# Design review: a minibinder for a glutamine amidotransferase domain

The starting design is a 64-residue minibinder set against the glutamine amidotransferase type-2 domain of glutamine--fructose-6-phosphate aminotransferase [isomerizing] from Tropheryma whipplei. Nothing here was measured: all structures and outcomes are computed predictions.

Target sequence: CGIIGYSGPRPAAEVLLKGLERLEYRGYDSAGIAVVTDKAYIESVKKSGKLNVLKTCLERRTTPIVGSTGIGHTRWATHGEPSDRNAHPHMDTEQSLAIVHNGIIENSDVLKRELLASGKSFTSETDTEVVAHLLSDAFKKTQDLVQAFVEVTQRLEGAFAVVAIHKDQPNTIVAAKNNSPLLLGFGQGENFLASDIAAFAEYTQRVANIDQERIVALSGD

Starting design: MKLKDALRLARRIVRENPGYTGHIVFTYDQNKKKAKFIVYLWADGDDEAIIIEIPFDYKPYGPD

Backbone model:
């Protein structure tokens, strides 16, 4: 599975797609991106199949996705069948935030039962959507994505990397790393997150590691 | 030191070192419950950054 995140002056959709292209060397079964647009909402496109399906879909849009901050993912199936609905990114009900995830949330079934009991509906079979709902609920209380991550990640068990964006913090990417690859890249006035340096190596060779069991946040400003 | 003061210091460090490309990263250690900014300063042609860490008081729990 592959993750890329970007915040900077370039069109995020283009940076994300290029990065996913560099991560496709393993024959993944789905791909998607989510971008906080210049109109302060999140636009997401995701497709099962090879990356070319996503590329063709993006090329055929009558209105291009315009924004400077976004996340992208390619994956093998972790829960559920390969399908458009199970591809990352996943969003909350209100479409206020989007997340991508590598690894396994070992206790997702318990958390999902709690969310269903509270009235949440699920559009996918993934453990990733569970995290999206938890972050959405936490954000409603904190009004800050970092604080939401601190609250939610304490409840997660397993080996994972989770990366999210929120429409109300349009220049910020937040991530949590727990025994799954994730590192940072630094360009001129721009920041990258990725599961593999190959995703942004075309843009920069300036990298930093992230320690395990850390929450990190990057801002374009 | 509080978050606002720490961020101001991080930004000052970047501003006062214009020969470097500066990047500021927030990080929170979930086990120790400690936050810091990490300032990376990159000189042209260098593969390694100067790293400056700015710890600060961060209260992610609590209503206020």
């Amino acid at each position: 599975c592959g993750i890329i995140g970007y915040s900077g002056p370039r069109p995020a959709a283009e940076v994300l797609l290029k990065g996913l292209e560099r991560l496709e060397y393993r024959g993944y079964d789905s791909a998607g991106i989510a971008v906080v647009t210049d109109k302060a909402y999140i636009e997401s496109v995701k497709k099962s199949g090879k990356l070319n399906v996503l590329k063709t879909c993006l090329e055929r849009r009558t209105t291009p996705i315009v924004g400077s901050t976004g996340i992208g993912h390619t994956r093998w199936a972790t829960h559920g069948e390969p399908s458009d609905r199970n591809a990352h990114p996943h969003m909350d009900t209100e479409q206020s935030l989007a997340i991508v995830h590598n690894g396994i949330i070992e206790n997702s079934d318990v958390l999902k039962r709690e969310l269903l009991a509270s009235g949440k509906s699920f559009t996918s079979e993934t453990d990733t959507e569970v995290v999206a709902h938890l972050l959405s609920d936490a954000f409603k209380k904190t009004q800050d994505l970092v604080q939401a991550f601190v609250e939610v990640t304490q409840r997660l068990e397993g080996a994972f990397a989770v990366v999210a964006i929120h429409k109300d913090q349009p220049n910020t990417i937040v991530a949590a790393k727990n025994n799954s690859p994730l590192l940072l890249g630094f360009g001129q006035g721009e920041n990258f997150l990725a599961s593999d340096i190959a995703a942004f190596a075309e843009y920069t060779q300036r990298v930093a590691n992230i320690d395990q069991e850390r929450i990190v946040a990057l801002s374009g400003d | 030191m509080k978050l606002k003061d720490a961020l101001r210091l991080a930004r000052r460090i970047v501003r006062e070192n214009p020969g470097y490309t500066g990047h500021i990263v927030f990080t929170y250690d979930q086990n120790k419950k400690k936050a810091k900014f990490i300032v990376y300063l990159w000189a042209d042609g260098d593969d390694e950054a100067i790293i400056i860490e700015i710890p600060f008081d961060y209260k992610p729990y609590g209503p206020d």

Residues numbered up to 64 are the binder's, and every target residue discussed is numbered above 140.

The binder's first strand pairs with a target strand through backbone hydrogen bonds, F26 to A217 and Y28 to I215. Those two rings also reach V146 and V150 on a target helix. Binder H23, V25, Y40 and W42 gather around target F186. Among the polar contacts, D29 forms a salt bridge with target R214, and N31 hydrogen-bonds to target E213.

## The F186 patch and its polar rim

Trial 1 makes H23K and N31R, and predicted binding stays put. K23 keeps the histidine's contacts with target F186 and G187 and adds hydrogen bonds to N191 and the backbones of E190 and D221. R31 turns the hydrogen bond with E213 into a salt bridge. The extra polar contacts bring no net benefit, and the start remains the working design.

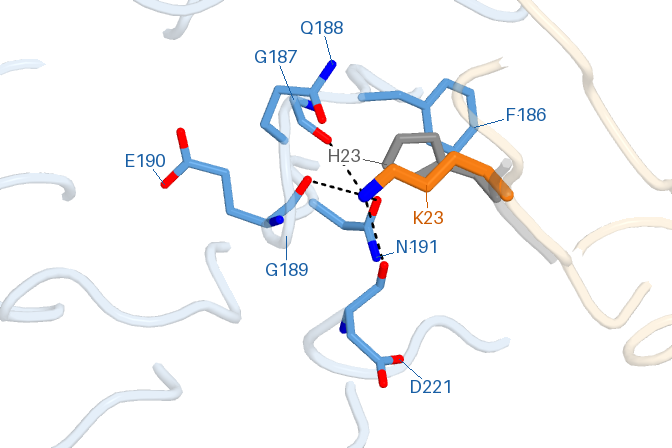
H23K near target F186, G187, E190, N191 and D221, with the old side chain gray, the new one orange and target residues blue. Dashes in these pictures mark polar contacts in a single prediction; the text follows the consensus of the predictions, so the two can differ.

Trial 2, with T21D, I52V and Y61L, is flagged for little change in predicted affinity. Position 21 trades a hydrogen bond to target Q188 for a salt bridge with R206, plausibly an even exchange. Neither residue at 52 holds a lasting contact, and L61 only grazes Q147. The edits are not kept.

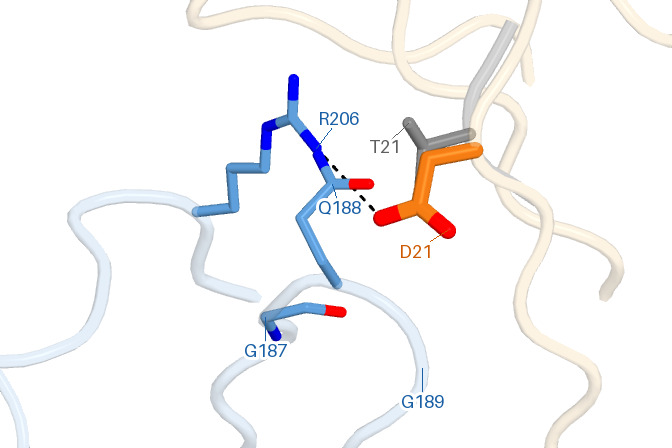
T21D beside target Q188 and R206.

In trial 3, V25F with W42E is predicted to weaken binding greatly. V25 normally nestles against target L184, F186 and L218, while W42 lies on F186 and R206. The variant cannot be placed reliably and is dropped. Phenylalanine may crowd the valine's site, or glutamate may strip nonpolar cover from F186.

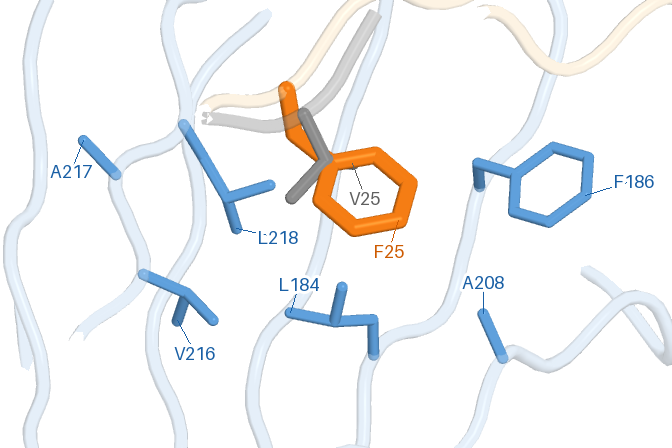
V25F among target L184, F186, V216 and L218.

Trial 4 makes H23K alone, which is expected to bind worse than the working design and is not kept. Lysine again retains F186 and G187 and bonds to E190 and N191. Binder K36 now sits near the like-charged target R214, a possible cost. Comparison with trial 1 suggests that N31R offsets a penalty from the lysine.

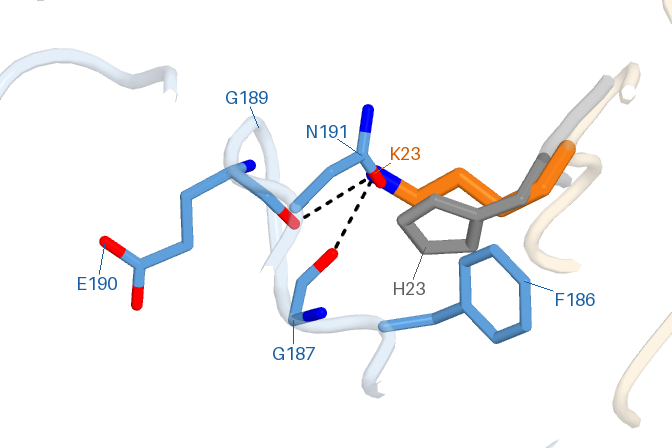
H23K beside target F186, G187, E190 and N191.

## The paired strand and neighboring loops

With T27N in trial 5, predicted engagement with the target intensifies. Threonine and asparagine both merely brush target R214, I215 and V216, so their own contacts do not explain the gain. Binder V25 newly reaches V216, which may reflect a better-seated strand. T27N enters the working design.

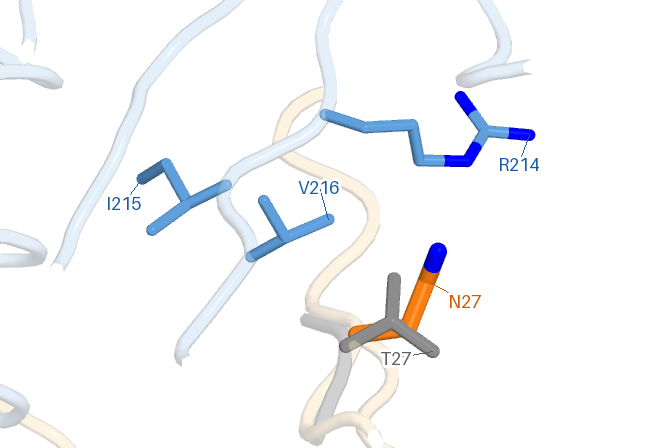
T27N alongside target R214, I215 and V216.

Trial 6 combines F26I, D29G and P60W, and computed binding drops steeply. The edits remove the ring on target V146 and A217, the salt bridge to R214 and the proline against V150. Glycine may also loosen the pairing strand. No dependable bound structure emerges, no single edit can be blamed, and all are discarded.

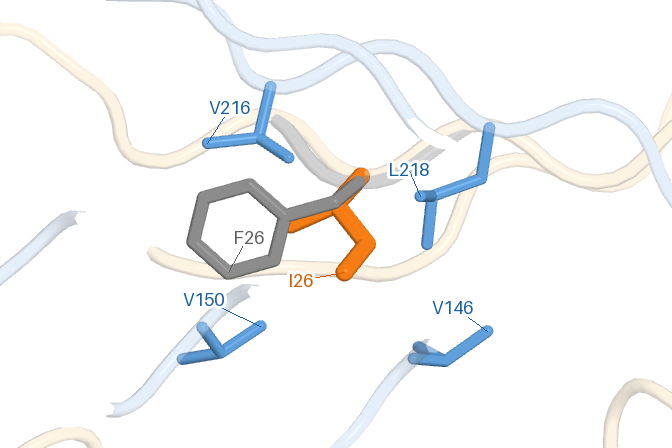
F26I with target V146, V150, V216 and L218, the earlier binder overlaid on the variant's pose.

Trial 7, D29T with Y61R, registers as roughly neutral for predicted affinity. T29 keeps a hydrogen bond to target R214 in place of the salt bridge. R61 gives up the tyrosine's contacts with Q154 but pairs its charge with E151. One salt bridge may compensate for the other, and the working design stands.

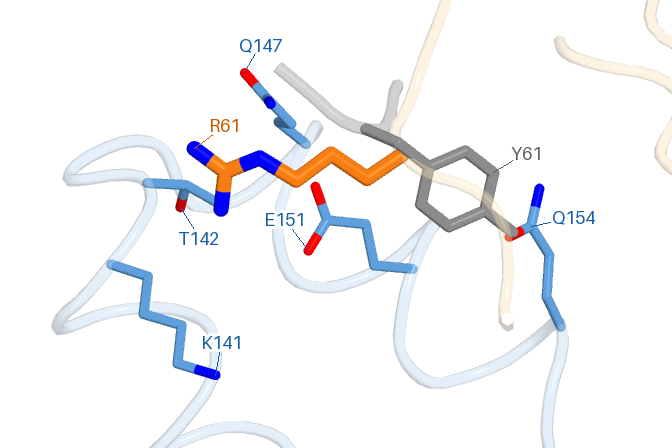
Y61R near target T142, E151 and Q154.

In trial 8, V25N, Q30R and P60K are predicted to weaken binding slightly. N25 only skims the hydrophobic patch that valine rests on, and K60 loses the proline's contact with target V150. R30 leaves I215 but adds a salt bridge to E213 and hydrogen bonds to the T153 and L156 backbones. These polar gains may partly repay the lost packing, but the set is not retained.

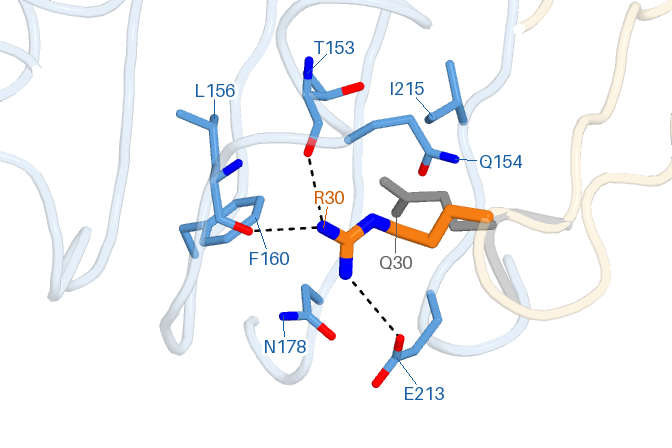
Q30R among target T153, Q154, L156 and E213.

Trial 9 makes D47N, which is expected to bind about as well as the working design. Neither side chain at this loop position keeps a steady hold on the target, so the charge seems to matter little in this setting. The working design is unchanged.

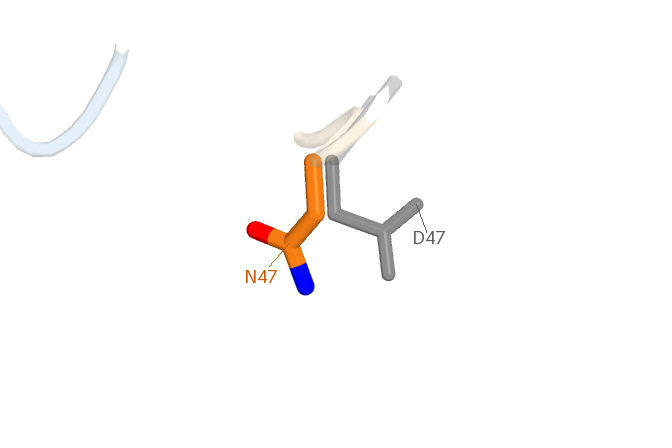
D47N, with no target residue near enough to draw.

With N27Q, Y40F and Y58L in trial 10, modelled engagement fades. Q27 settles more fully on target R214 and V216 than asparagine does, and F40 preserves the contacts with F186 and A208. L58 loses the tyrosine's faint contacts with V146 and Q147, while binder P60 comes off V150. Thinner coverage of the helix may contribute, though the cause is not isolated. The edits are set aside.

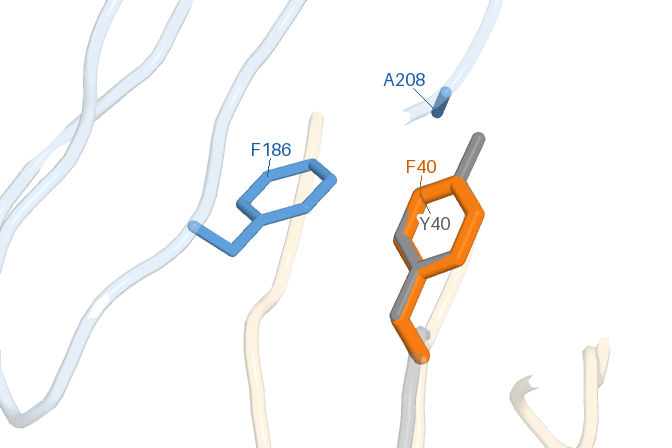
Y40F against target F186 and A208.

Trial 11 pairs F26I with N27Y, and predicted binding falls sharply. The variant has no trustworthy placement and is rejected. Both variants carrying F26I fare this way, suggesting that isoleucine cannot replace the ring on target V146 and A217. It is never tested alone, however, and a bulky tyrosine at the lightly touching position 27 could also interfere.

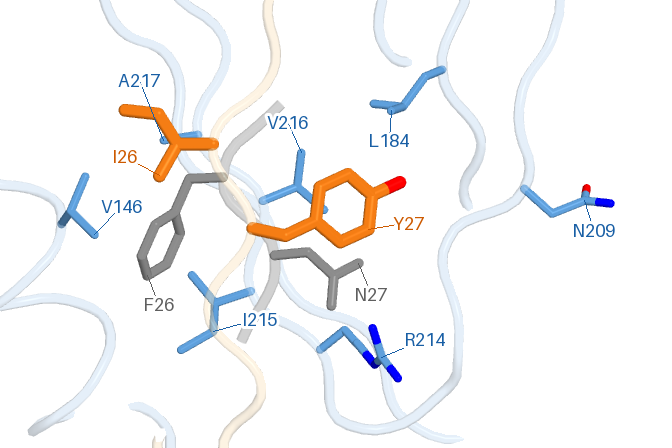
F26I and N27Y near target V146, R214, V216 and A217.

Trial 12, with H23Y, Q30D and N31R, is flagged for a large loss of predicted affinity. Beforehand, H23 touches target F186 and bonds to the G187 and E190 backbones, while Q30 and N31 lie against E213. The new arrangement is too uncertain to read. Aspartate could repel E213, or tyrosine could be too large for the histidine's site. None of the edits is carried forward.

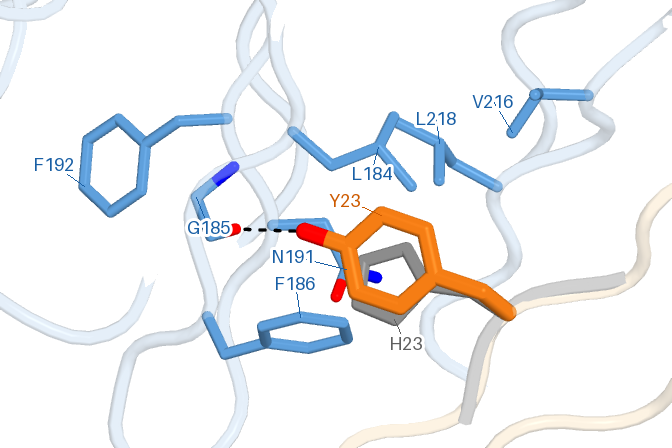
H23Y with target L184, F186 and N191, the earlier binder overlaid on the variant's pose.

In trial 13, F26W is predicted to leave binding about unchanged. Tryptophan preserves the contacts with target V146 and A217, including the backbone bond, and extends to V150 and I215. The site appears to accept a larger aromatic ring without rewarding it, so F26 stays.

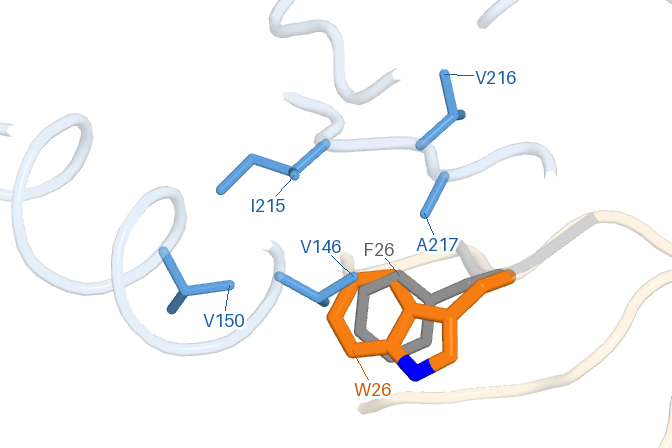
F26W among target V146, V150, I215 and A217.

Trial 14 makes Y28N and D29K, and is expected to bind far worse than the working design. N28 loses the tyrosine's packing on target V150 and I215 and its backbone bond to I215, retaining only a glancing contact with Q154. K29 has no stable partner, plausibly because R214 repels it. The binder shifts, bringing its L3, K4 and L7 against the target helix and breaking hydrogen bonds from T21 and H23. Both edits are dropped.

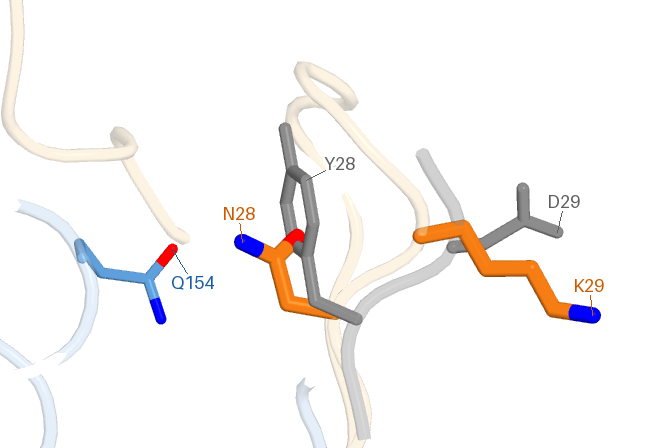
Y28N and D29K with target Q154, the earlier binder overlaid on the variant's pose.

## The edges around E213 and R206

With H23K, N27F and Q30M in trial 15, predicted engagement weakens. K23 makes the same contacts as in trial 1, F27 leans on target I210 and V216, and M30 adds T153 and R214 to the glutamine's packing. Meanwhile binder V25 loses V216 and L218, perhaps displaced by the new ring. H23K, unfavorable alone, is another suspect. The working design stands.

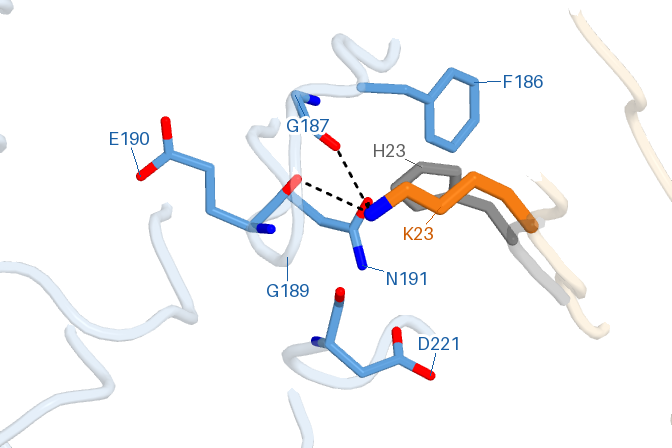
H23K near target F186, E190, N191 and D221.

Trial 16 combines Q30M, N31R and D47N, and computed binding goes up. M30 keeps the backbone bond to target E213 and spreads its flexible, nonpolar side chain over T153, E213, R214 and I215. R31 replaces a hydrogen bond to E213 with a salt bridge. Position 47, previously free, now meets Q205, and the backbone of binder D46 bonds to R206. Since D47N alone is neutral, the edits at 30 and 31 are the likelier contributors, though the credit cannot be divided. All three join the working design.

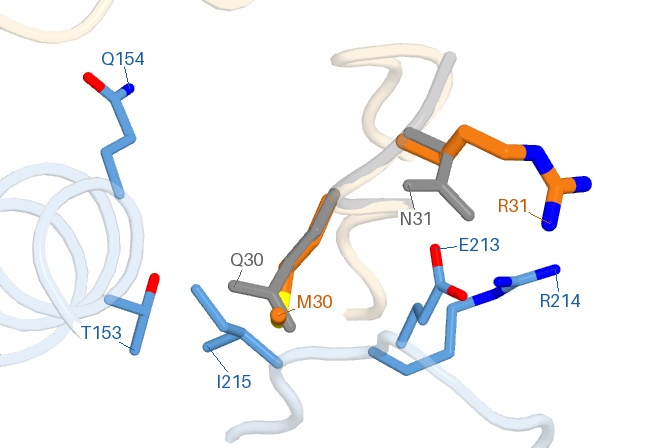
Q30M and N31R beside target T153, E213, R214 and I215.

Trial 17, W42F with D64Q, is flagged for a gain in predicted affinity. The smaller ring still covers target F186 and R206, and position 64 has no lasting contact before or after. Binder N47 now reaches R206, and H23 swaps a hydrogen bond to the E190 backbone for one to N191. Phenylalanine may let its neighbors settle closer, but an effect of removing the acidic side chain at 64 cannot be excluded. Both edits are kept.

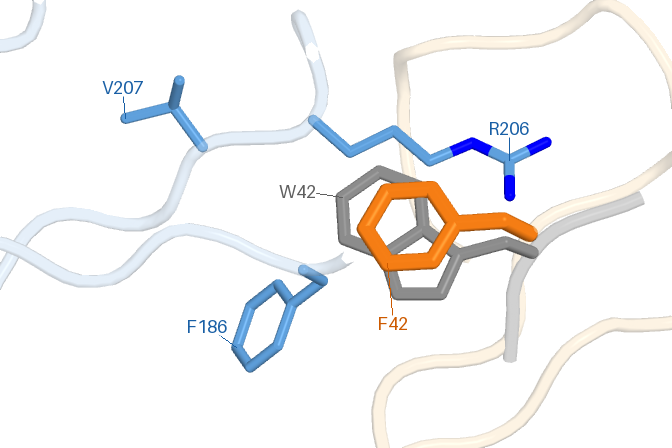
W42F beside target F186, R206 and V207.

In trial 18, N27D and N47I are predicted to leave binding much as it is. D27 turns a light contact with target R214 into a salt bridge, but binder K36 also comes near that arginine. I47 holds Q205 and R206 more loosely than asparagine does. The effects may cancel, and neither edit is adopted.

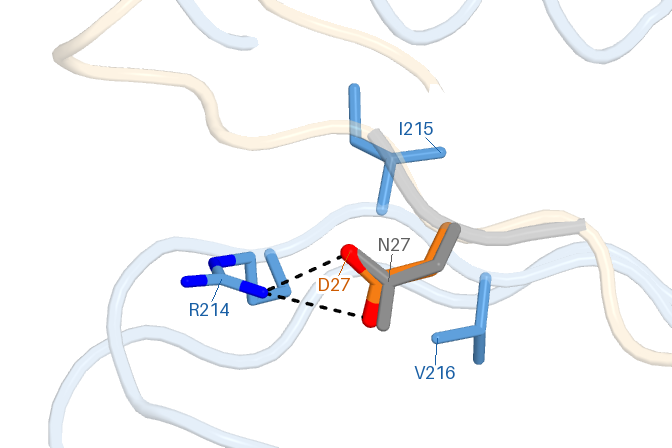
N27D alongside target R214, I215 and V216.

## The whole interface

The best design overall is that of trial 17, carrying T27N, Q30M, N31R, W42F, D47N and D64Q. It is predicted to bind far better than the start, and its interface is modelled with confidence.

Final design: MKLKDALRLARRIVRENPGYTGHIVFNYDMRKKKAKFIVYLFADGDNEAIIIEIPFDYKPYGPQ

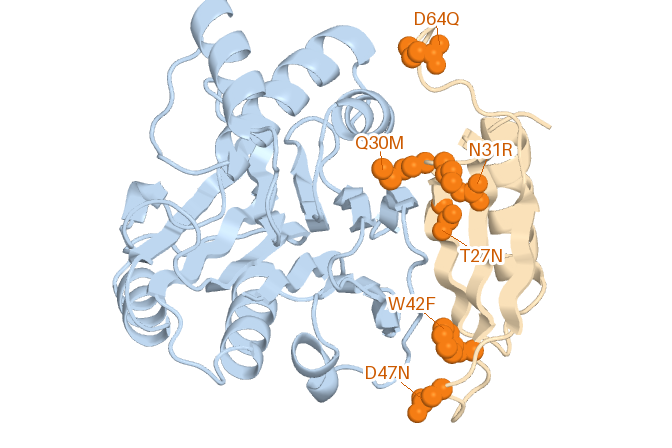
The final complex, with the target pale blue, the binder pale orange and side chains that differ from the start as orange spheres.

The predictions favor a binder strand paired with target I215 and A217, with aromatic side chains reaching the helix: phenylalanine or tryptophan at 26 and tyrosine at 28. Around target F186, they favor histidine at 23, a compact hydrophobic residue such as valine at 25, and rings at 40 and 42, where phenylalanine suffices for 42. Asparagine is preferred to threonine at 27, and position 29 suits a partner for R214, either aspartate or possibly threonine. Near E213, methionine at 30 and arginine at 31 belong to the favored combination, although the R31 salt bridge is not among the final model's contacts.

The clearest edit to avoid is H23K, which lowers predicted binding on its own despite adding hydrogen bonds. Evidence from combined edits also argues against losing the rings at 26 or 28, placing a bulky or polar residue at 25, and setting like charges together, as with lysine at 29 near R214 or aspartate at 30 near E213. Glycine at 29 and glutamate at 42 are suspect on similar evidence. Overall, the predictions favor preserving the strand pairing and its hydrophobic cover while refining the edges.